Researcher: The target, a GNAT family N-acetyl transferase from Ligilactobacillus acidipiscis, has this sequence: MPKIVIRSVRQEDLPSLWDIDTKVMTINEDPNRVFPADYDEFVHRLLKVSTLVAVAPQGKILGFLDYSYVLPIEMHGKQWNFEVAVDQAAQGLGVGKKLLQHLLVNAQAEKIVKISLRVLGTNPNAIGFYEHFGFQQEGHYKKEFFLNGRWVDDYQYALYYPYLNE

The starting design is a 65-residue minibinder: SLTLEEVREMMEDAIGKLDSGEITEAEFIQQIKDIATVVDTGAASEEDPDAMLALMLELLGEHNQ

Modelled complex:
Amino acid sequence: MPKIVIRSVRQEDLPSLWDIDTKVMTINEDPNRVFPADYDEFVHRLLKVSTLVAVAPQGKILGFLDYSYVLPIEMHGKQWNFEVAVDQAAQGLGVGKKLLQHLLVNAQAEKIVKISLRVLGTNPNAIGFYEHFGFQQEGHYKKEFFLNGRWVDDYQYALYYPYLNE
Amino acid sequence: SLTLEEVREMMEDAIGKLDSGEITEAEFIQQIKDIATVVDTGAASEEDPDAMLALMLELLGEHNQ
């Protein structure tokens, strides 16, 4: 397995993150986004979140994970949501696993009670990945998005403190 | 190469500094992030980076409760 390093995002990473994001996060993978895709909107969105970057030994960005508090409401407390984008050329290298492992370390250090994400029903590989990590389905939103002429379901998955690593 | 014992020592040092007030919570969180990066780069092979991160989770979980 290549030696992948996870670190916080740097400003110089943004063009590489944009390149990955536009290839991976299309309307069919993330219908919540504003389209057509715009670099300035991407940068603006990343300024509002925390971002982990997966870097190959030669400095190539292989993927990233962004996370933030679910809601800016005190009573919602210590809960994060997150998203992961992995370059298609880097699939099968454990990039998503390593990004998630670092998120769990950060979440445990900050005493985050729950981390969560949405996964479309059209993405069974992502569902399988998160279930293998021990995420539990919290919600099933039937007919949540109209994509490519049909209604698709959306799912909420979550993992709770304490975080276990297998 | 980095060992599980060395990771434990780095973690216990950061936790001790937080508990004594030598570092702030923000400084502690940054030190935890730095240790996790050291784990990625410091392993002599691909052996045990998963085990080292799991140890970090265990120690943080024990400290929090």

Where do they meet?

Modeller: Binder helices 2 and 3 lie against the target helix spanning Lys97 to Glu110, and helix 2 also reaches the strand containing target Val5 and Ile6. All structures and binding outcomes here are computed predictions, not measurements.

Researcher: The first step is D50G/L57F. Binder Asp50 forms a salt bridge with target Lys97 and a hydrogen bond with Gln101. Binder Leu57 rests against target Leu104, Val105 and Gln108. What happens?

Modeller: The variant underperforms the start badly in silico, with no reliable placement on the target. Glycine removes the charge pairing and may loosen helix 3, but this step cannot separate the substitutions.

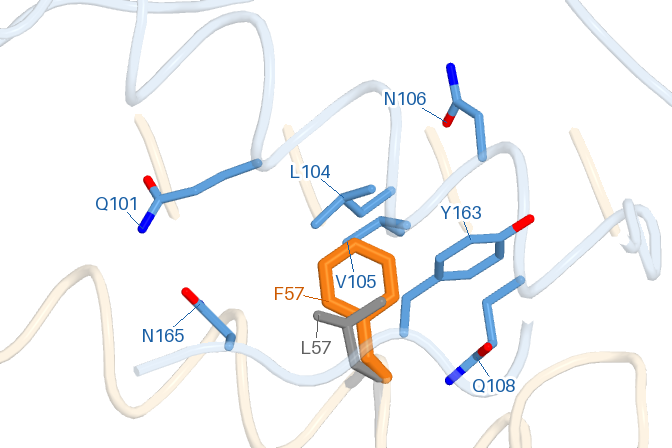
L57F overlaid on the earlier pose near target Leu104, Val105 and Gln108, with the old side chain gray, the new one orange and target residues blue. Throughout, dashed lines are the polar contacts of just the one model drawn; the discussion ignores those that don't recur across predictions.

Researcher: What about I29H/L57F, again from the start? Binder Ile29 lies against target Glu110.

Modeller: This pair is predicted to be advantageous and becomes the current lead. His29 still meets Glu110, while Phe57 exchanges target Val105 for Tyr161 and keeps Leu104 and Gln108. Either could explain the gain. Since phenylalanine can fit, D50G probably caused the earlier loss.

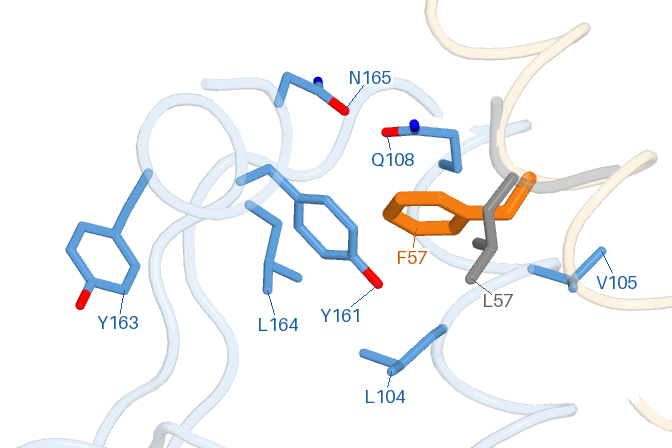
L57F among target Leu104, Val105, Gln108 and Tyr161.

Researcher: Next is F57R/G61A. Besides its packing, binder Phe57 hydrogen-bonds through its backbone to target Gln108, which binder Gly61 only grazes.

Modeller: It outperforms the current lead in silico and replaces it. Arg57 lies along target Leu104, Val105 and Tyr161 without the Gln108 bond, Ala61 still grazes Gln108, and binder Met56 leaves target Val105. Arginine's long stem may cover the hydrophobic patch while its tip stays solvated, or alanine may steady the helix.

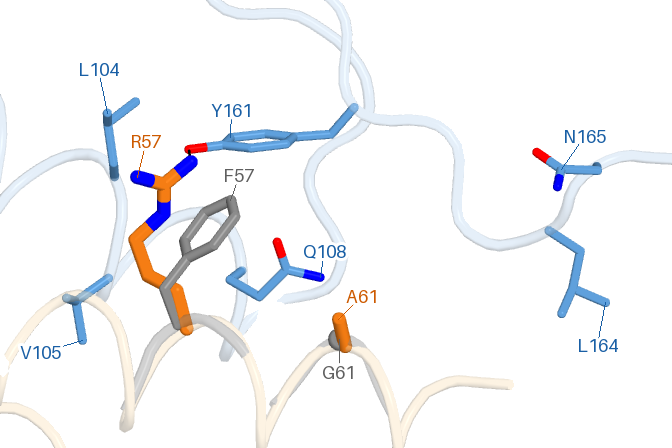
F57R/G61A beside target Leu104, Val105, Gln108 and Tyr161.

Researcher: And H29I/E62K? In the current lead, binder His29 touches target Ala109 and Glu110, while binder Glu62 has no lasting contact.

Modeller: The prediction is that this is damaging, so it is dropped. Ile29 touches only Glu110 and Lys62 stays clear of the target, although Arg57 gains a backbone bond to target Gln108. Losing Ala109 may matter, as may the charge reversal.

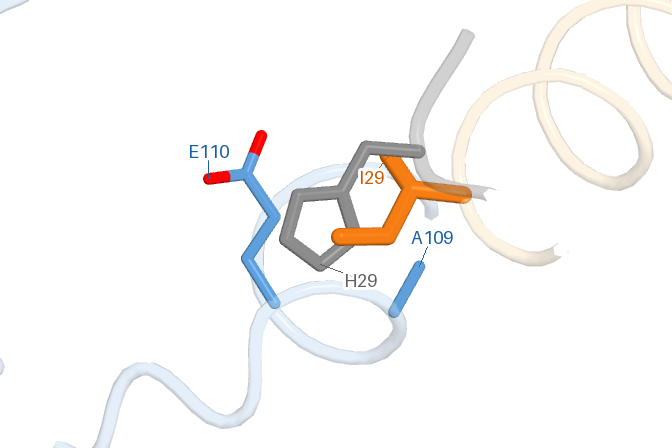
H29I beside target Ala109 and Glu110.

Researcher: H29I/R57L restores the starting residues at both positions, replacing the histidine on target Ala109 and Glu110 and the arginine on Leu104, Val105 and Tyr161.

Modeller: That underperforms in silico and is not kept. Ile29 again misses Ala109. Leu57 regains Gln108 but loses Tyr161, and binder Leu53 slips off target His102 and Val105. The repeated loss with H29I suggests histidine is useful, though neither step isolates it.

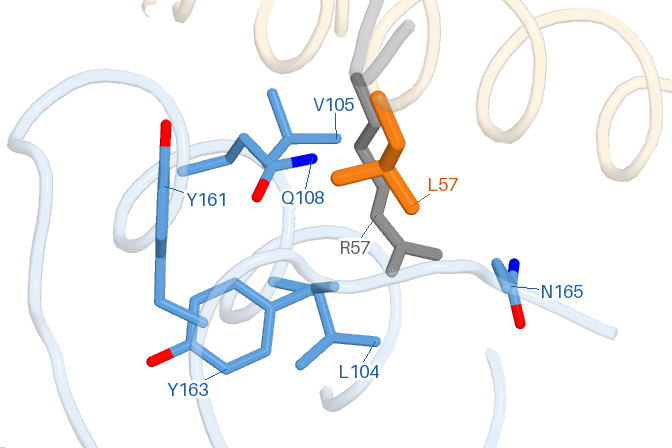
R57L near target Leu104, Val105, Gln108 and Tyr161.

Researcher: How does E46Q/A61M fare? Binder Glu46 brushes target Pro2, and binder Ala61 brushes target Gln108.

Modeller: It is predicted to be tolerated, with no real change, so the current lead stays. Gln46 skims the target's N-terminus and Lys98, and Met61 skims Gln108, Tyr161 and Pro162. Such glancing contacts probably contribute little.

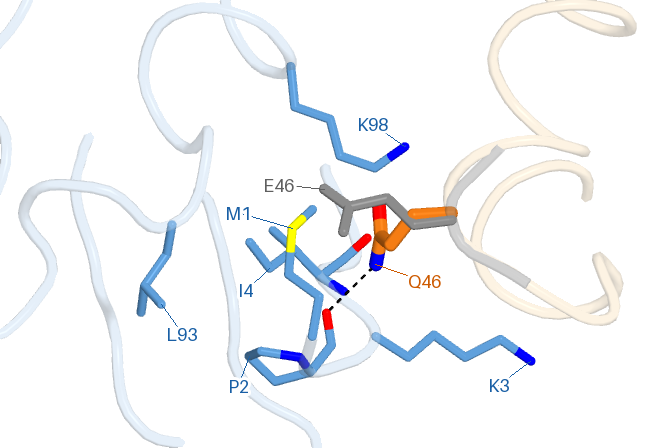
E46Q near target Met1, Pro2, Ile4 and Lys98.

Researcher: Then A26E/T41E. Binder Ala26 has no persistent contact. Binder Thr41 sits on target Val5 and makes a backbone hydrogen bond to Lys3.

Modeller: In silico this outperforms the current lead, and both substitutions carry forward. Glu41 keeps the same contacts and Glu26 adds none, so the contacts don't explain the gain. Extra negative charge may complement the site's lysines.

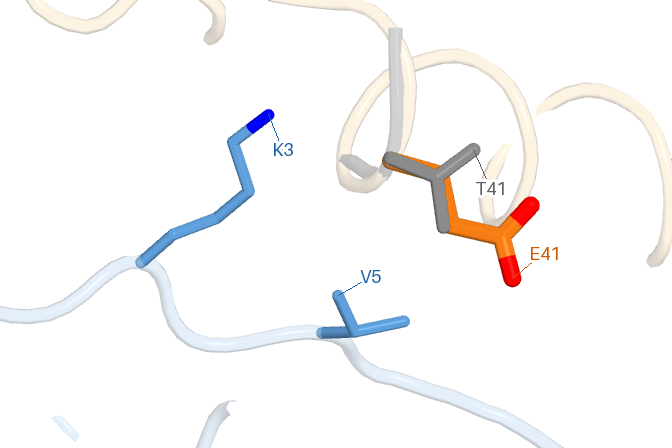
T41E beside target Lys3 and Val5.

Researcher: What of H29F/A61S, changing the binder histidine on target Ala109 and Glu110 and the alanine near Gln108?

Modeller: It is predicted to be severely damaging and is discarded. Yet Phe29 touches the same residues, Ser61 reaches target Asn165, and Arg57 gains bonds to Gln108, while binder Leu53 loses target Val105. A nonpolar ring may suit Glu110 poorly, or serine may weaken the helix. Added hydrogen bonds don't guarantee a better prediction.

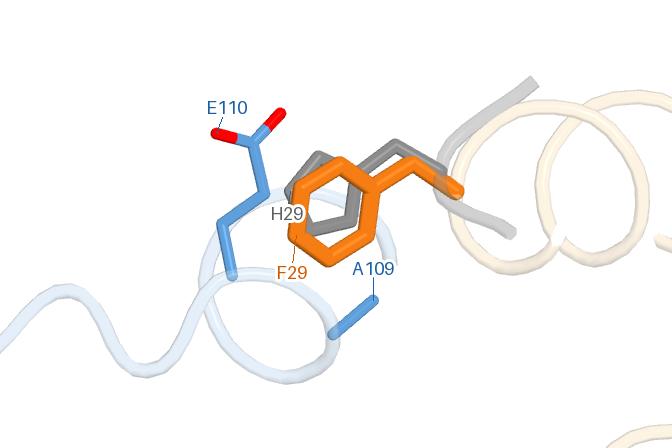
H29F beside target Ala109 and Glu110.

Researcher: Now K33E/A36F. Binder Lys33 leans on target Asn106, and binder Ala36 lightly touches target His102.

Modeller: The pair underperforms by a wide margin in silico, leaving no dependable bound arrangement. The reversed charge may be unsuitable near Asn106, or phenylalanine may be too bulky against His102. Neither is kept.

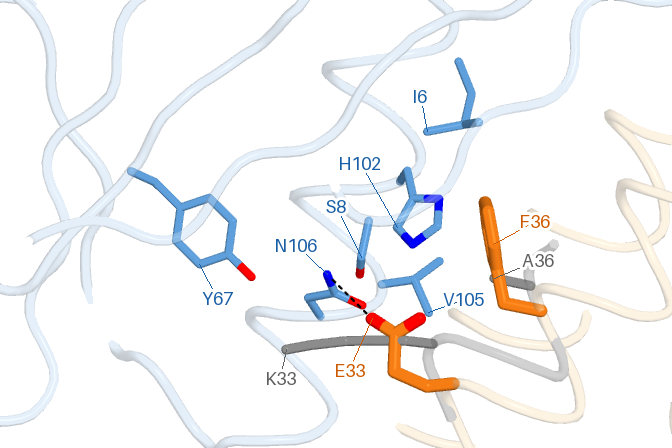
K33E/A36F near target Tyr67, His102, Val105 and Asn106.

Researcher: And K33A/L60M? That changes the same lysine on target Asn106, plus binder Leu60, which lies over target Gln108 and Ala109.

Modeller: Heavy damage is predicted, and the binder's position becomes uncertain, so the current lead stands. Alanine probably cannot reach Asn106, and flexible methionine may fit less snugly than leucine. Their shares are unknown.

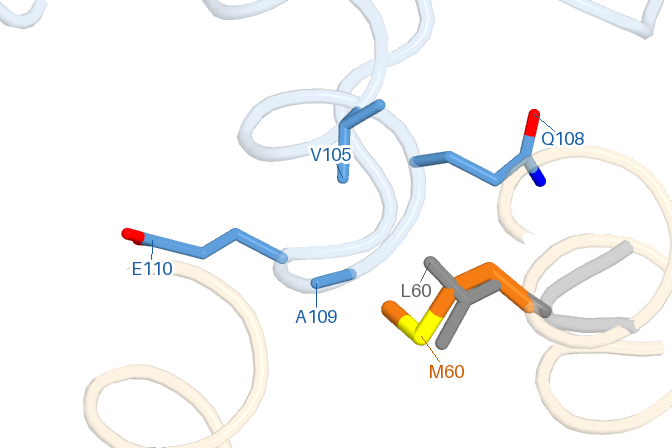
L60M superimposed on the earlier pose near target Val105, Gln108 and Ala109.

Researcher: What does K33M alone do to that contact with target Asn106?

Modeller: It underperforms sharply in silico and is set aside. Met33 still touches Asn106, but binder Ala43 loses its backbone bond to target Lys3, Asp50 its bond to Gln101, and Leu53 its contact with Val105. Methionine has similar length, so lysine's charged amine probably matters, which fits the glutamate and alanine variants too.

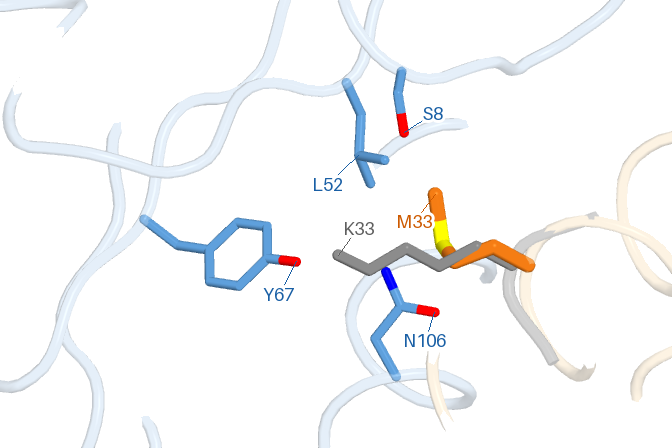
K33M near target Ser8, Tyr67 and Asn106.

Researcher: Next is L53K. Binder Leu53 nestles among target Gln101, His102 and Val105.

Modeller: This is predicted to be highly damaging, with no trustworthy docking, so leucine stays. Lysine likely forces a charge into a sheltered spot where it cannot stay hydrated.

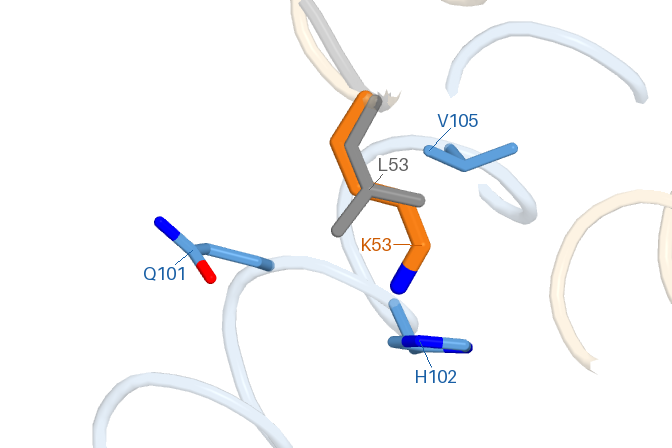
L53K placed on the earlier pose among target Gln101, His102 and Val105.

Researcher: How about R57Y/A61G? Binder Arg57 now covers target Leu104 and Val105, with binder Ala61 just reaching Gln108.

Modeller: The pair is tolerated in silico, about level with the current lead, which is retained. Tyr57 contacts target Leu104, Gln108 and Tyr161, with a backbone bond to Gln108. Gly61 stays marginal, and binder Met56 returns to target Val105. Tyrosine, like arginine, offers a packing surface with a polar tip, which may be why it fits.

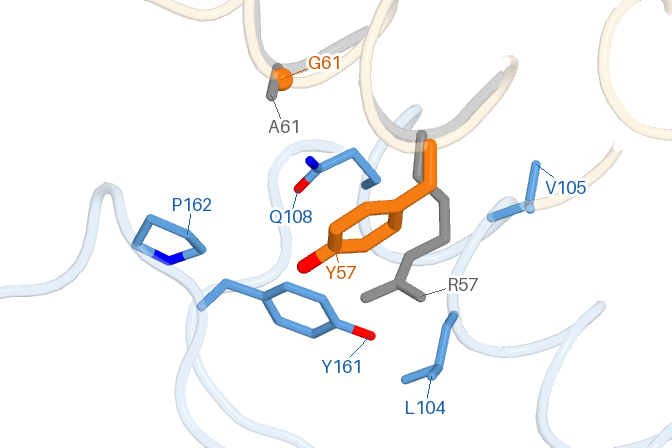
R57Y/A61G near target Leu104, Val105, Gln108 and Tyr161.

Researcher: Then E41L/D50L. Binder Glu41 meets target Lys3 and Val5, and binder Asp50 bonds to target Lys97 and Gln101.

Modeller: It falls far short of the current lead in silico, without a credible complex, and is dropped. Both substitutions remove acids near target lysines. Leucine cannot make Asp50's polar bonds, and D50G also accompanied a large loss, so I suspect that position, though E41L may contribute.

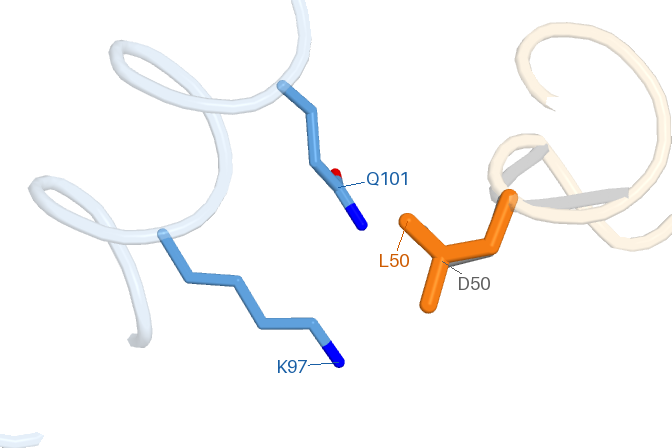
D50L overlaid on the earlier pose beside target Lys97 and Gln101.

Researcher: What about L53K/R57L, changing the binder leucine on target Gln101, His102 and Val105 and the arginine on Leu104 and Val105?

Modeller: The predicted damage is large, and no convincing binding mode emerges. L53K did that alone, so removing the nearby positive charge evidently doesn't rescue it. The current lead is unchanged.

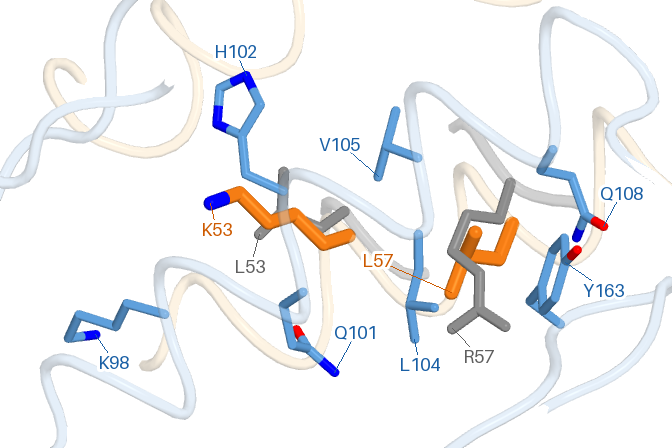
L53K/R57L near target Gln101, His102, Leu104 and Val105.

Researcher: And P49A? Binder Pro49, in helix 3, makes only faint contact with target Lys98.

Modeller: That is predicted to be advantageous, giving a new current lead. Ala49 touches Lys98 just as faintly, so the benefit probably lies within the binder. Alanine supplies the backbone NH that proline lacks, which may regularize the helix carrying Asp50 and Leu53.

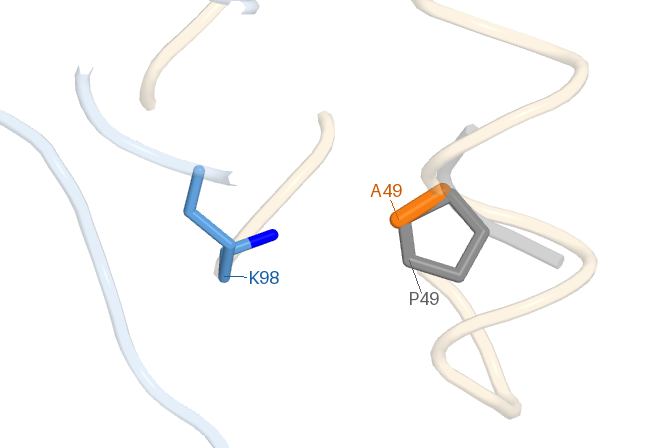
P49A beside target Lys98.

Researcher: Next, D40E/E41Q. Binder Asp40 rests on target Val5, hydrogen-bonds to the Ile6 backbone and His102, and forms a salt bridge with Lys98. Binder Glu41 meets target Lys3 and Val5.

Modeller: This underperforms in silico and is not adopted. Glu40 keeps Lys98 and His102 but loses Val5 and Ile6, and Gln41 only brushes Lys3 and Val5. Binder Glu46, by now paired with target Lys98, switches to Lys97. Aspartate's shorter reach may be what joins strand and helix, though E41Q also removes a charge.

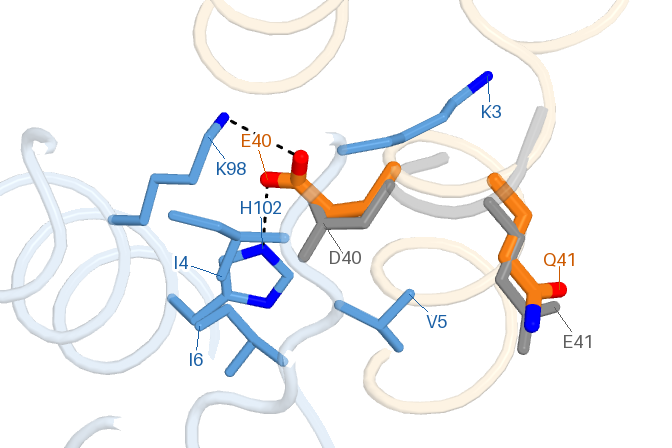
D40E/E41Q near target Lys3, Val5, Ile6, Lys98 and His102.

Researcher: What happens with F28I/D40H? Binder Phe28 scarcely touches target Ala109, and Asp40 has that network around target Ile6, Lys98 and His102.

Modeller: It is predicted to be very damaging, with the binder's placement unresolved, and is discarded. Histidine cannot reproduce the salt bridge to Lys98, and replacing Phe28 might also disturb the binder's own packing.

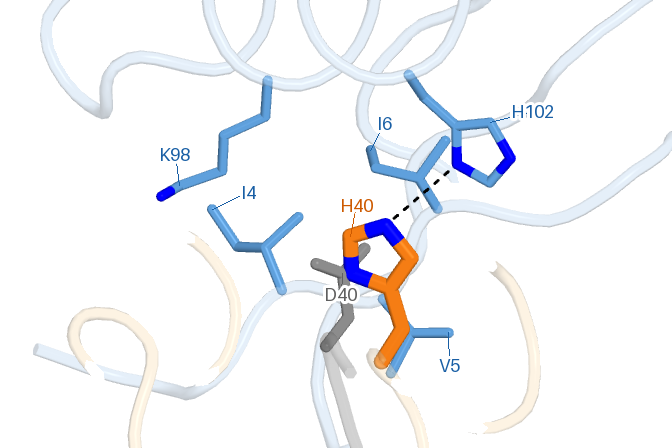
D40H near target Val5, Ile6, Lys98 and His102.

Researcher: Which design is best overall?

Modeller: The one carrying A26E/I29H/T41E/P49A/L57R/G61A, which far outperforms the start in silico and has a confidently predicted interface.

Its sequence is: SLTLEEVREMMEDAIGKLDSGEITEEEFHQQIKDIATVVDEGAASEEDADAMLALMRELLAEHNQ

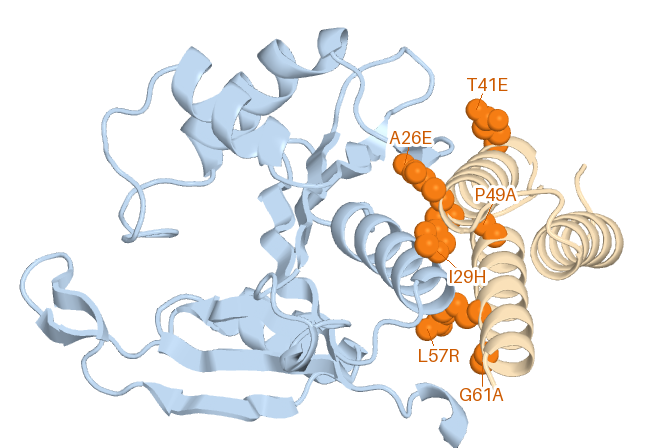
The final complex, with the target pale blue, the binder pale orange and side chains that differ from the start as orange spheres.

Researcher: What does this target want from a binder?

Modeller: The predictions favor acids facing its lysines: a short one at binder position 40, linking target Ile6, Lys98 and His102, and another at 50 for Lys97 and Gln101. They favor leucine at 53 against target Val105 and lysine at 33 against Asn106, the two interface positions tested singly, and alanine over proline at 49.

From paired substitutions, they more tentatively favor binder histidine at 29, glutamate at 41, a small residue at 36, leucine at 60, and arginine or tyrosine at 57 over target Leu104. Binder Ile32, Thr37, Ala43 and Asn64 also contact the target but remain untested. The predictions argue against putting a charge at 53, removing the charge at 33, 40 or 50, and expecting extra contacts alone to help.